Side-chain swaps in a nanobody against an ABM domain-containing protein

The target was an ABM domain-containing protein from Rhodobacterales.

Target sequence: MSKHVAEIVTFKLADGVSPADFTALMQRTEGFVRAQDGFVTRQLSQSEDGSWTDYVVWKDMATAQKVAQEFMQQDFTPEVMAAIAPDSASMRHEEVLWQMAP

Starting nanobody, numbered sequentially along the chain: EVQLVESGGGLVQAGDSLRLSCTASGRTPGINNMAWFRQAPGKEREFVSVIAWSGGSTDYADSVRGRFSISADSAKNTVYLQMNSLKPEDTAVYYCAVLVLERDRDSNIYKLSLHWGQGTQVTVSS

Co-folded model of the target and the binder:
């Protein structure tokens, strides 16, 4: 029995990158993520200290790991990573133990 | 640790061509994606072009599309940027970059980063 997996990416923006410009850049990744067979939900948020979170839920761990590898091969990915402050990005995968929706 | 070495920069006149190269060496599990960026004086580093090793997919910034061409020699772990019809606004330091995703073996925590070369200067005089 496979549980959903949360993919939690945290980072800060590179100097000179506005939140609006970064959000528009990340929206270029929508088609790639939406096309994944195990995609469940995604949200991008910013805290008041300037930290960002890209939070994605996948159907299982295998999907999350496969998509992470495929993301590294996309044409938009170098541009996304260049907009992120050096050494600030990390990603983790966690088992979703409980989930609620309207 | 991956090491990137760029070469091929120089001083040329508007309308000329240059070919840059970037060779990756060191401990690499396999190069999936290599990119060129550039930084003009007083400006932020900007994306130029990318090539995926698998499938050979390419993309370009609008400012260089049609003039620049990226290619790869996977046997040599080398990418090339052919720059044609150069303009003074192409003057910049050109950087090669590779994407790295590192995982802690004992956890599901990953570190994402671009690894950069030292850069090579391209100067286009009018």
């Amino acid at each position: 029995m496979s549980k959903h997996v949360a993919e939690i990416v945290t980072f800060k923006l590179a100097d000179g990158v506005s939140p609006a410009d970064f959000t528009a850049l990340m929206q270029r990744t929508e088609g790639f993520v939406r096309a994944q067979d195990g995609f469940v939900t995604r949200q991008l948020s910013q805290s008041e200290d300037g930290s960002w979170t890209d939070y994605v839920v996948w159907k299982d761990m295998a999907t999350a790991q496969k998509v992470a590898q495929e993301f590294m091969q996309q044409d938009f990915t170098p541009e996304v990573m260049a907009a992120i402050a050096p050494d600030s990005a990390s990603m983790r995968h966690e088992e979703v133990l409980w989930q609620m929706a309207p | 640790e991956v090491q990137l070495v760029e070469s091929g920069g120089g001083l040329v006149q508007a309308g000329d061509s240059l070919r840059l190269s970037c060779t990756a060496s060191g401990r690499t599990p396999g190069i999936n994606n290599m990119a060129w960026f550039r930084q003009a004086p007083g400006k932020e580093r900007e994306f130029v072009s990318v090539i995926a090793w698998s499938g050979g997919s390419t993309d370009y910034a609008d400012s260089v599309r049609g003039r620049f061409s990226i290619s790869a020699d996977s046997a040599k772990n080398t990418v090339y940027l052919q720059m044609n019809s150069l303009k003074p606004e192409d003057t910049a330091v050109y950087y090669c970059a590779v994407l790295v995703l590192e995982r802690d073996r004992d956890s599901n925590i990953y570190k994402l980063s671009l690894h950069w070369g030292q850069g090579t200067q391209v100067t286009v005089s009018s």

All structures and outcomes here were predicted by computer rather than measured, and real binding may differ.

The first round made the swap N33L in the binder's CDR1, and the modelled interface deteriorated. Asn33 had hydrogen-bonded to the backbone of the target's Met72 and Gln74. Leucine has no polar group to offer there, which may be why the variant could not be placed reliably on the target.

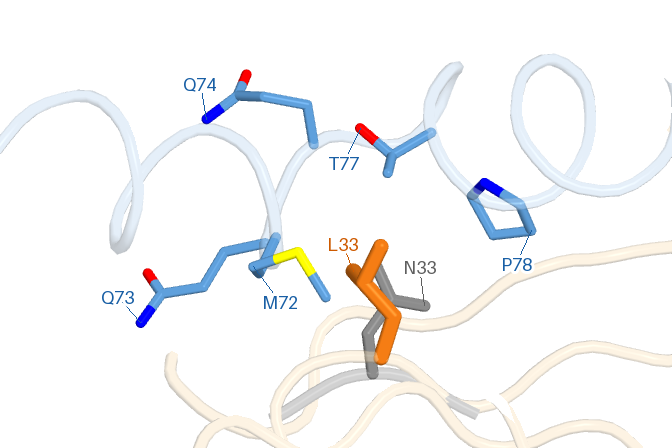
N33L laid onto the earlier pose near Met72, Gln73 and Gln74, with the old side chain gray, the new one orange and target residues blue. Only one of the repeated predictions is pictured each time, with dashes for its possible hydrogen bonds; the discussion ignores those that don't recur across predictions.

With Y110F, in CDR3, the modelled interface also deteriorated, and the binder's position became uncertain. Tyr110 had rested against the target's Met91 and formed a backbone-to-backbone hydrogen bond with it. Phenylalanine lacks only the hydroxyl and could in principle do both, so these contacts do not explain the result.

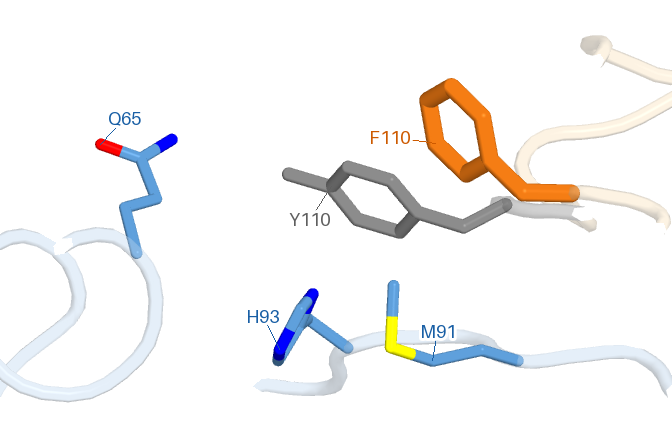
Y110F beside the target's Gln65, Met91 and His93.

Next came L101Y and K111N together in CDR3, and the modelled interface worsened. Leu101 had lain against the target's Met72, while Lys111 only grazed its Asp87 and Ala89. No dependable pose emerged. A bulky ring may fit poorly beside Met72, but either swap could have been responsible.

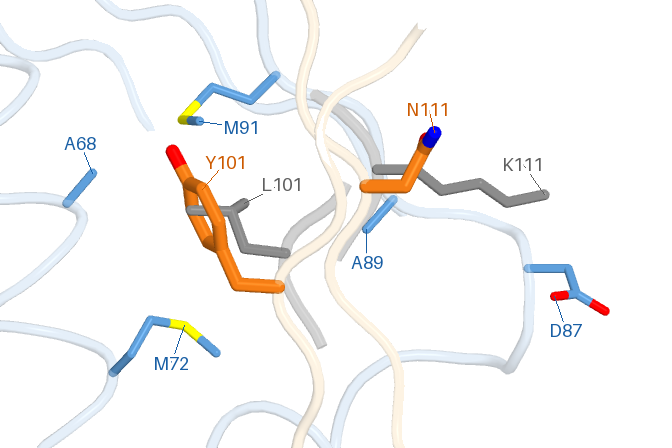
L101Y and K111N with the target's Met72, Asp87 and Ala89.

L114P, further along CDR3, made the modelled interface deteriorate. Leu114 had covered Met81 and Ala82 on a target helix, whereas the proline variant had no convincing placement. Proline is shorter and restricts the backbone, so it may have given up hydrophobic contact or distorted the loop.

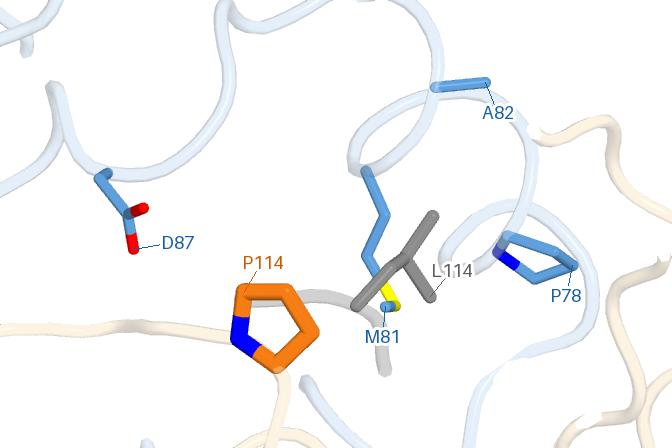
L114P near the target's Pro78, Met81 and Ala82.

After D59E, in CDR2, the modelled interface was essentially unchanged. Asp59 had sat against the target's Asp75, bringing like charges together, while Glu59 made no consistent contact. Elsewhere, the target's Pro78 gained contact with binder Asn33 and lost it with Ala35 and Phe37. Any relief from repulsion was perhaps offset by lost packing. The starting design remained the running best.

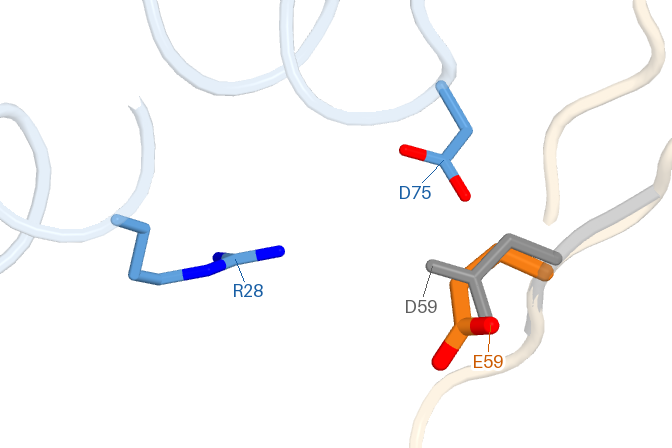
D59E with the target's Arg28 and Asp75.

The modelled interface deteriorated under L101D and N108D, both in CDR3, leaving no trustworthy pose. Leu101 had supplied a hydrophobic partner for the target's Met72, while Asn108 merely brushed its Met61 and the strand from Met91 to His93. Burying a charge against methionine is probably costly, although this round could not separate the swaps.

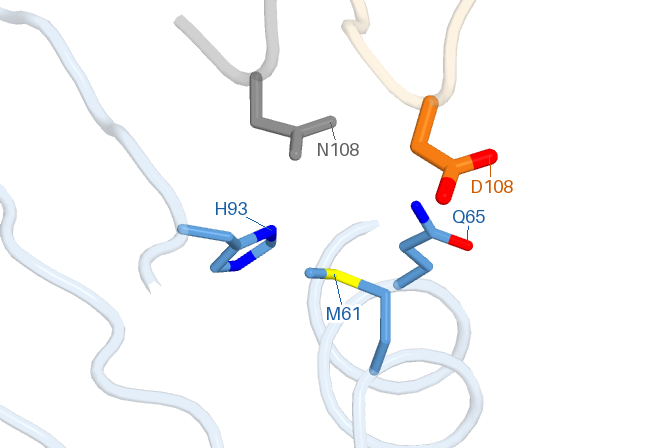
N108D laid onto the earlier pose near the target's Met61, Gln65 and His93.

L101M improved the modelled interface and became the running best. Met101 lay against the target's Met72, just as leucine had. Since the partner was the same, the contacts alone do not explain the gain, but a flexible, unbranched hydrophobic chain may settle more easily against that surface.

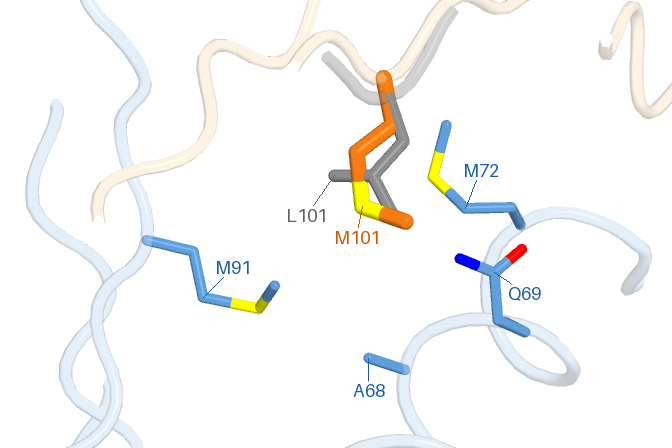
L101M with the target's Ala68, Gln69, Met72 and Met91.

Combining L99I and Y110L in CDR3 caused the modelled interface to deteriorate. Ile99 kept leucine's contacts with the target's Met72, Thr77 and Met81 and added Pro78. Leu110 preserved both the packing and the backbone bond at target Met91. The binder's CDR1 gained contacts with target Gln73 and Gln74, though Asn32 left Met72. Meanwhile, binder Leu112 lost its backbone bond to the target's Ala89 and its contact with Ser90. That loosening along the strand may have outweighed the gains, and neither swap was kept.

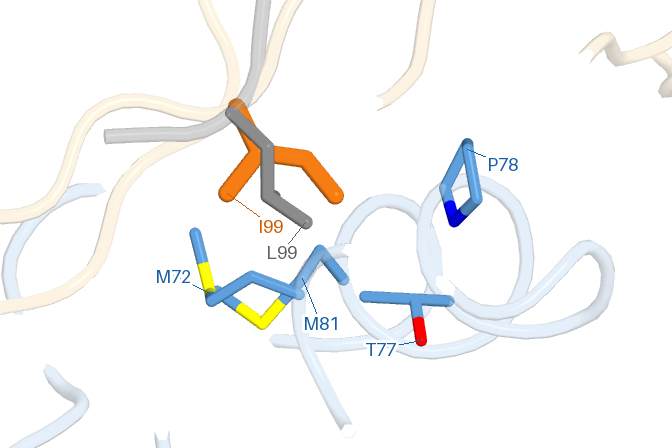
L99I among the target's Met72, Thr77, Pro78 and Met81.

The following round tried L112P in CDR3, and the modelled interface got worse. Leu112 had touched the target's Met81, Ala89, Ser90 and Met91, with a backbone hydrogen bond to Ala89. Pro112, which has no backbone hydrogen to donate, lost that bond and lay instead against target Phe71, Met72 and Met81. Binder Asp59 also parted from target Asp75. In this setting, the new helix contacts apparently did not make up for leaving the strand.

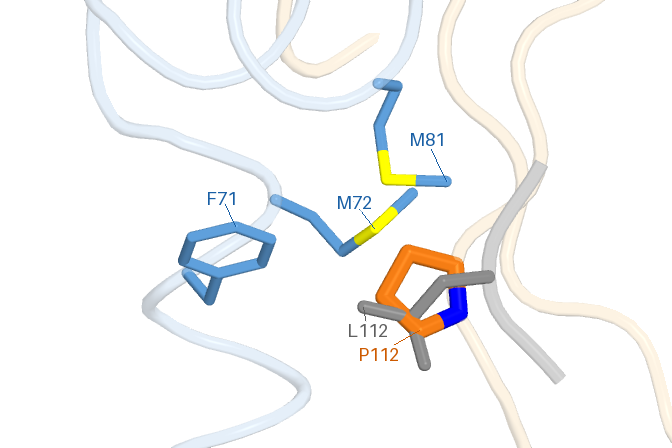
L112P near the target's Phe71, Met72 and Met81, with the old binder laid onto the new pose.

With L112H, the modelled interface deteriorated sharply. Leucine's contacts with the target's Met81 and the strand from Ala89 to Met91 gave way to an unresolved pose. A rigid, polar ring is probably ill suited to this largely hydrophobic patch.

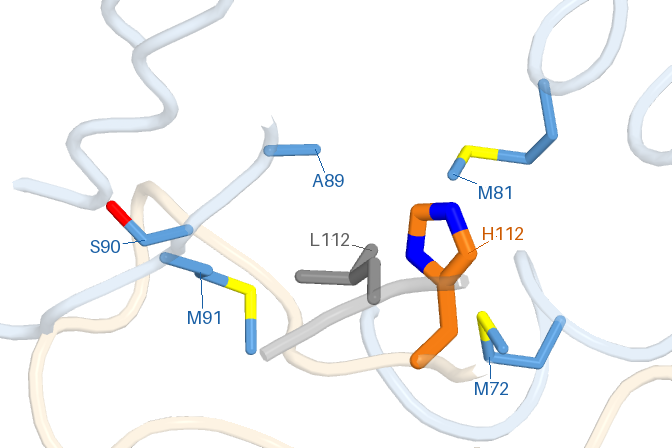
L112H laid onto the earlier pose among the target's Met72, Met81, Ala89 and Met91.

The swap L114I improved the modelled interface and joined Met101 in the running best. Isoleucine covered the target's Met81 and Ala82 as leucine had, and the contact changes came elsewhere. Binder Asn33 reached target Gln73, Leu99 reached Pro78 and Met101 reached Gln69, while Leu112 let go of Ser90 and Met91. Branching closer to the backbone may have seated the binder better on the helices.

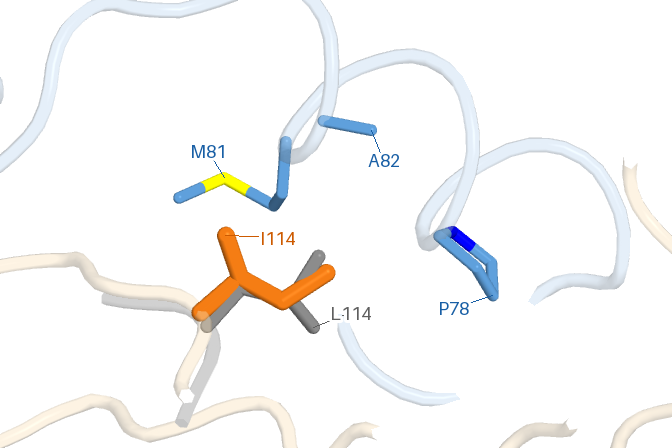
L114I beside the target's Pro78, Met81 and Ala82.

Back in CDR1, N33Q brought an improvement in the modelled interface and was carried forward. In the running best, Asn33 had bonded to the target backbone at Met72 and touched Gln73. Gln33 bonded to the backbone at Gln73 and Gln74 and nestled against Met72, Gln73 and Pro78, although binder Phe37 lost touch with target Glu79. Taken with the leucine result, this suggests that the site favors an amide and rewards a little more reach.

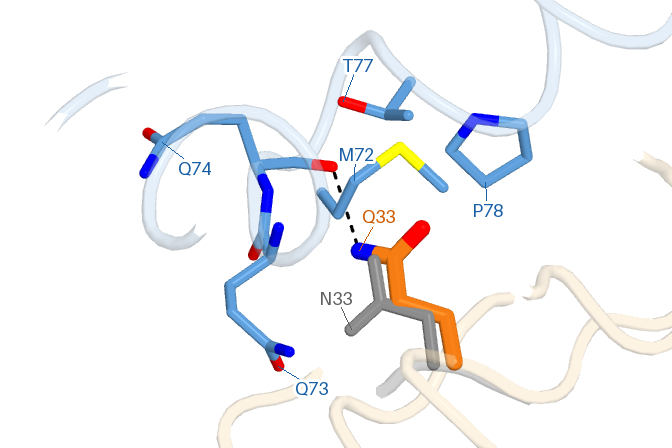
N33Q with the target's Met72, Gln73, Gln74 and Pro78.

When S57R in CDR2 was paired with L112P in CDR3, the modelled interface improved, and both entered the running best. Ser57 had scarcely reached the target's Gln73, whereas Arg57 formed a salt bridge with its Asp75. Pro112 kept leucine's packing on target Met81 and Ala89 and added Met72, but gave up the backbone bond to Ala89. Binder Met101 moved from target Gln69 to Met91, and hydrogen bonds from binder Gln33 to target Gln73 and from binder Asn108 to target His93 disappeared. Since proline alone had hurt earlier, the salt bridge is a tempting explanation. However, positions 33 and 114 had changed in the meantime, so neither swap can be given the credit.

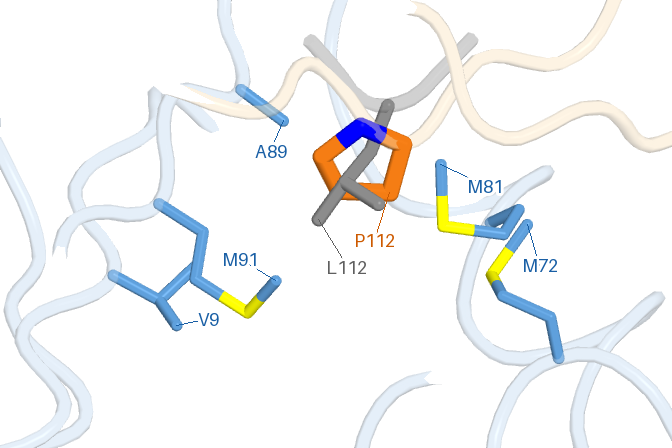
L112P among the target's Met72, Met81, Ala89 and Met91.

V50E in CDR2 and S113R in CDR3 left the modelled interface about level, and they were not retained. Glu50 kept valine's contact with the target's Pro78, which binder Gln33 also touched, but it lay against acidic Asp75 too, and binder Arg57 lost its salt bridge there. Ser113 had only skimmed target Met72 and Met81, while Arg113 paired with Asp87. One salt bridge seems to have been traded for another.

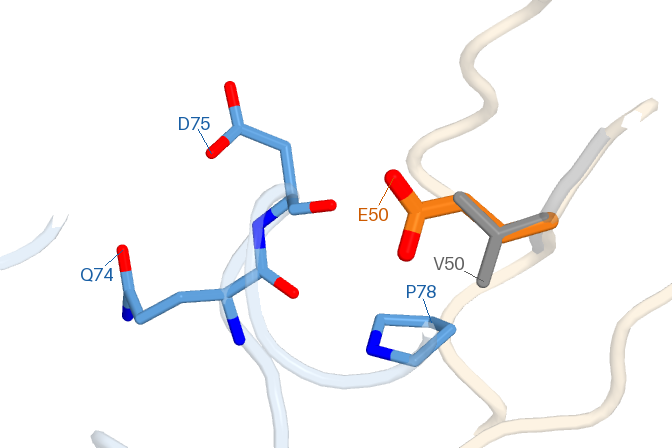
V50E near the target's Gln74, Asp75 and Pro78.

The modelled interface held steady with N32K in CDR1. Asn32 had leaned on the target's Met72. Lys32 did so too, and it also touched Gln73 and hydrogen-bonded to Gln69. These additions may have been worth little on a long, mobile side chain, and the running best kept asparagine.

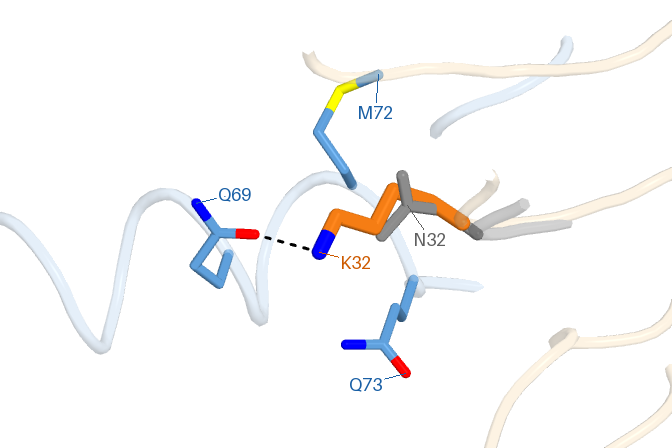
N32K with the target's Gln69, Met72 and Gln73.

I114F in CDR3 produced a large deterioration in the modelled interface. Ile114 had rested on the target's Met81, and Phe114 spread across Pro78, Met81 and Ala82. Binder Gln33 gained contact with Pro78, but Leu99 lost it. The ring touched more of the helix, yet may have crowded its neighbors out of a good fit.

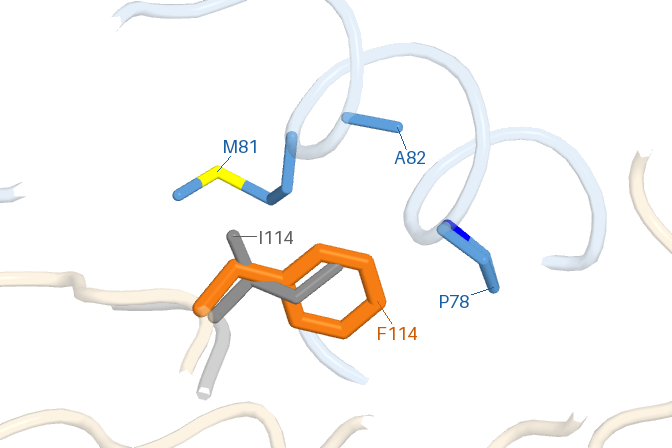
I114F against the target's Pro78, Met81 and Ala82.

The best design overall carried N33Q, S57R, L101M, L112P and L114I. Its modelled interface was confidently predicted and greatly improved over the start.

Final sequence: EVQLVESGGGLVQAGDSLRLSCTASGRTPGINQMAWFRQAPGKEREFVSVIAWSGGRTDYADSVRGRFSISADSAKNTVYLQMNSLKPEDTAVYYCAVLVMERDRDSNIYKPSIHWGQGTQVTVSS

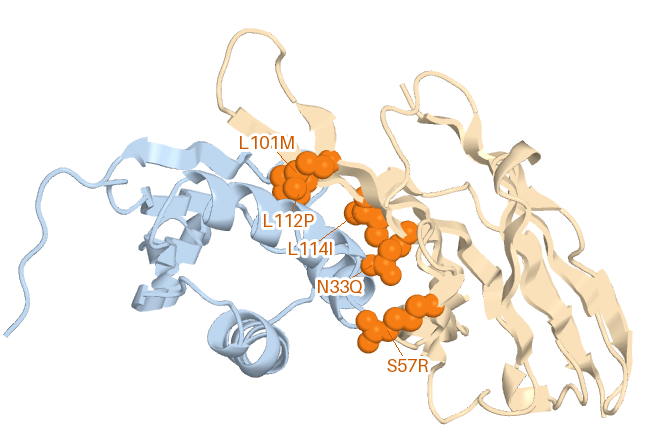
The whole final complex, with the target pale blue, the binder pale orange and side chains that differ from the start as orange spheres.

So what does this target want? The predictions favor hydrophobic cover over its Met72, Pro78, Met81 and Ala82. In CDR3, that came from Leu99, a flexible methionine at 101 and a compact isoleucine at 114, supported by Val50 in CDR2 and by the framework's Ala35, Phe37, Phe47 and Trp116. Binder position 112 suited a nonpolar residue, with proline favored only in the later design that also carried Arg57. Tyr110 held the target's strand at Met91, and neither variant that replaced it helped.

Around that core, the predictions favor glutamine at binder position 33 to hydrogen-bond with the target backbone at Met72 and Gln74, and possibly arginine at 57 to meet Asp75. They argue against leucine at 33, histidine at 112, and proline or phenylalanine at 114. Less firmly, because those swaps came in pairs, they discourage tyrosine or aspartate at 101. Extra contacts alone did not ensure a better modelled interface, so each swap is best judged by what its neighbors keep as well as by what it gains.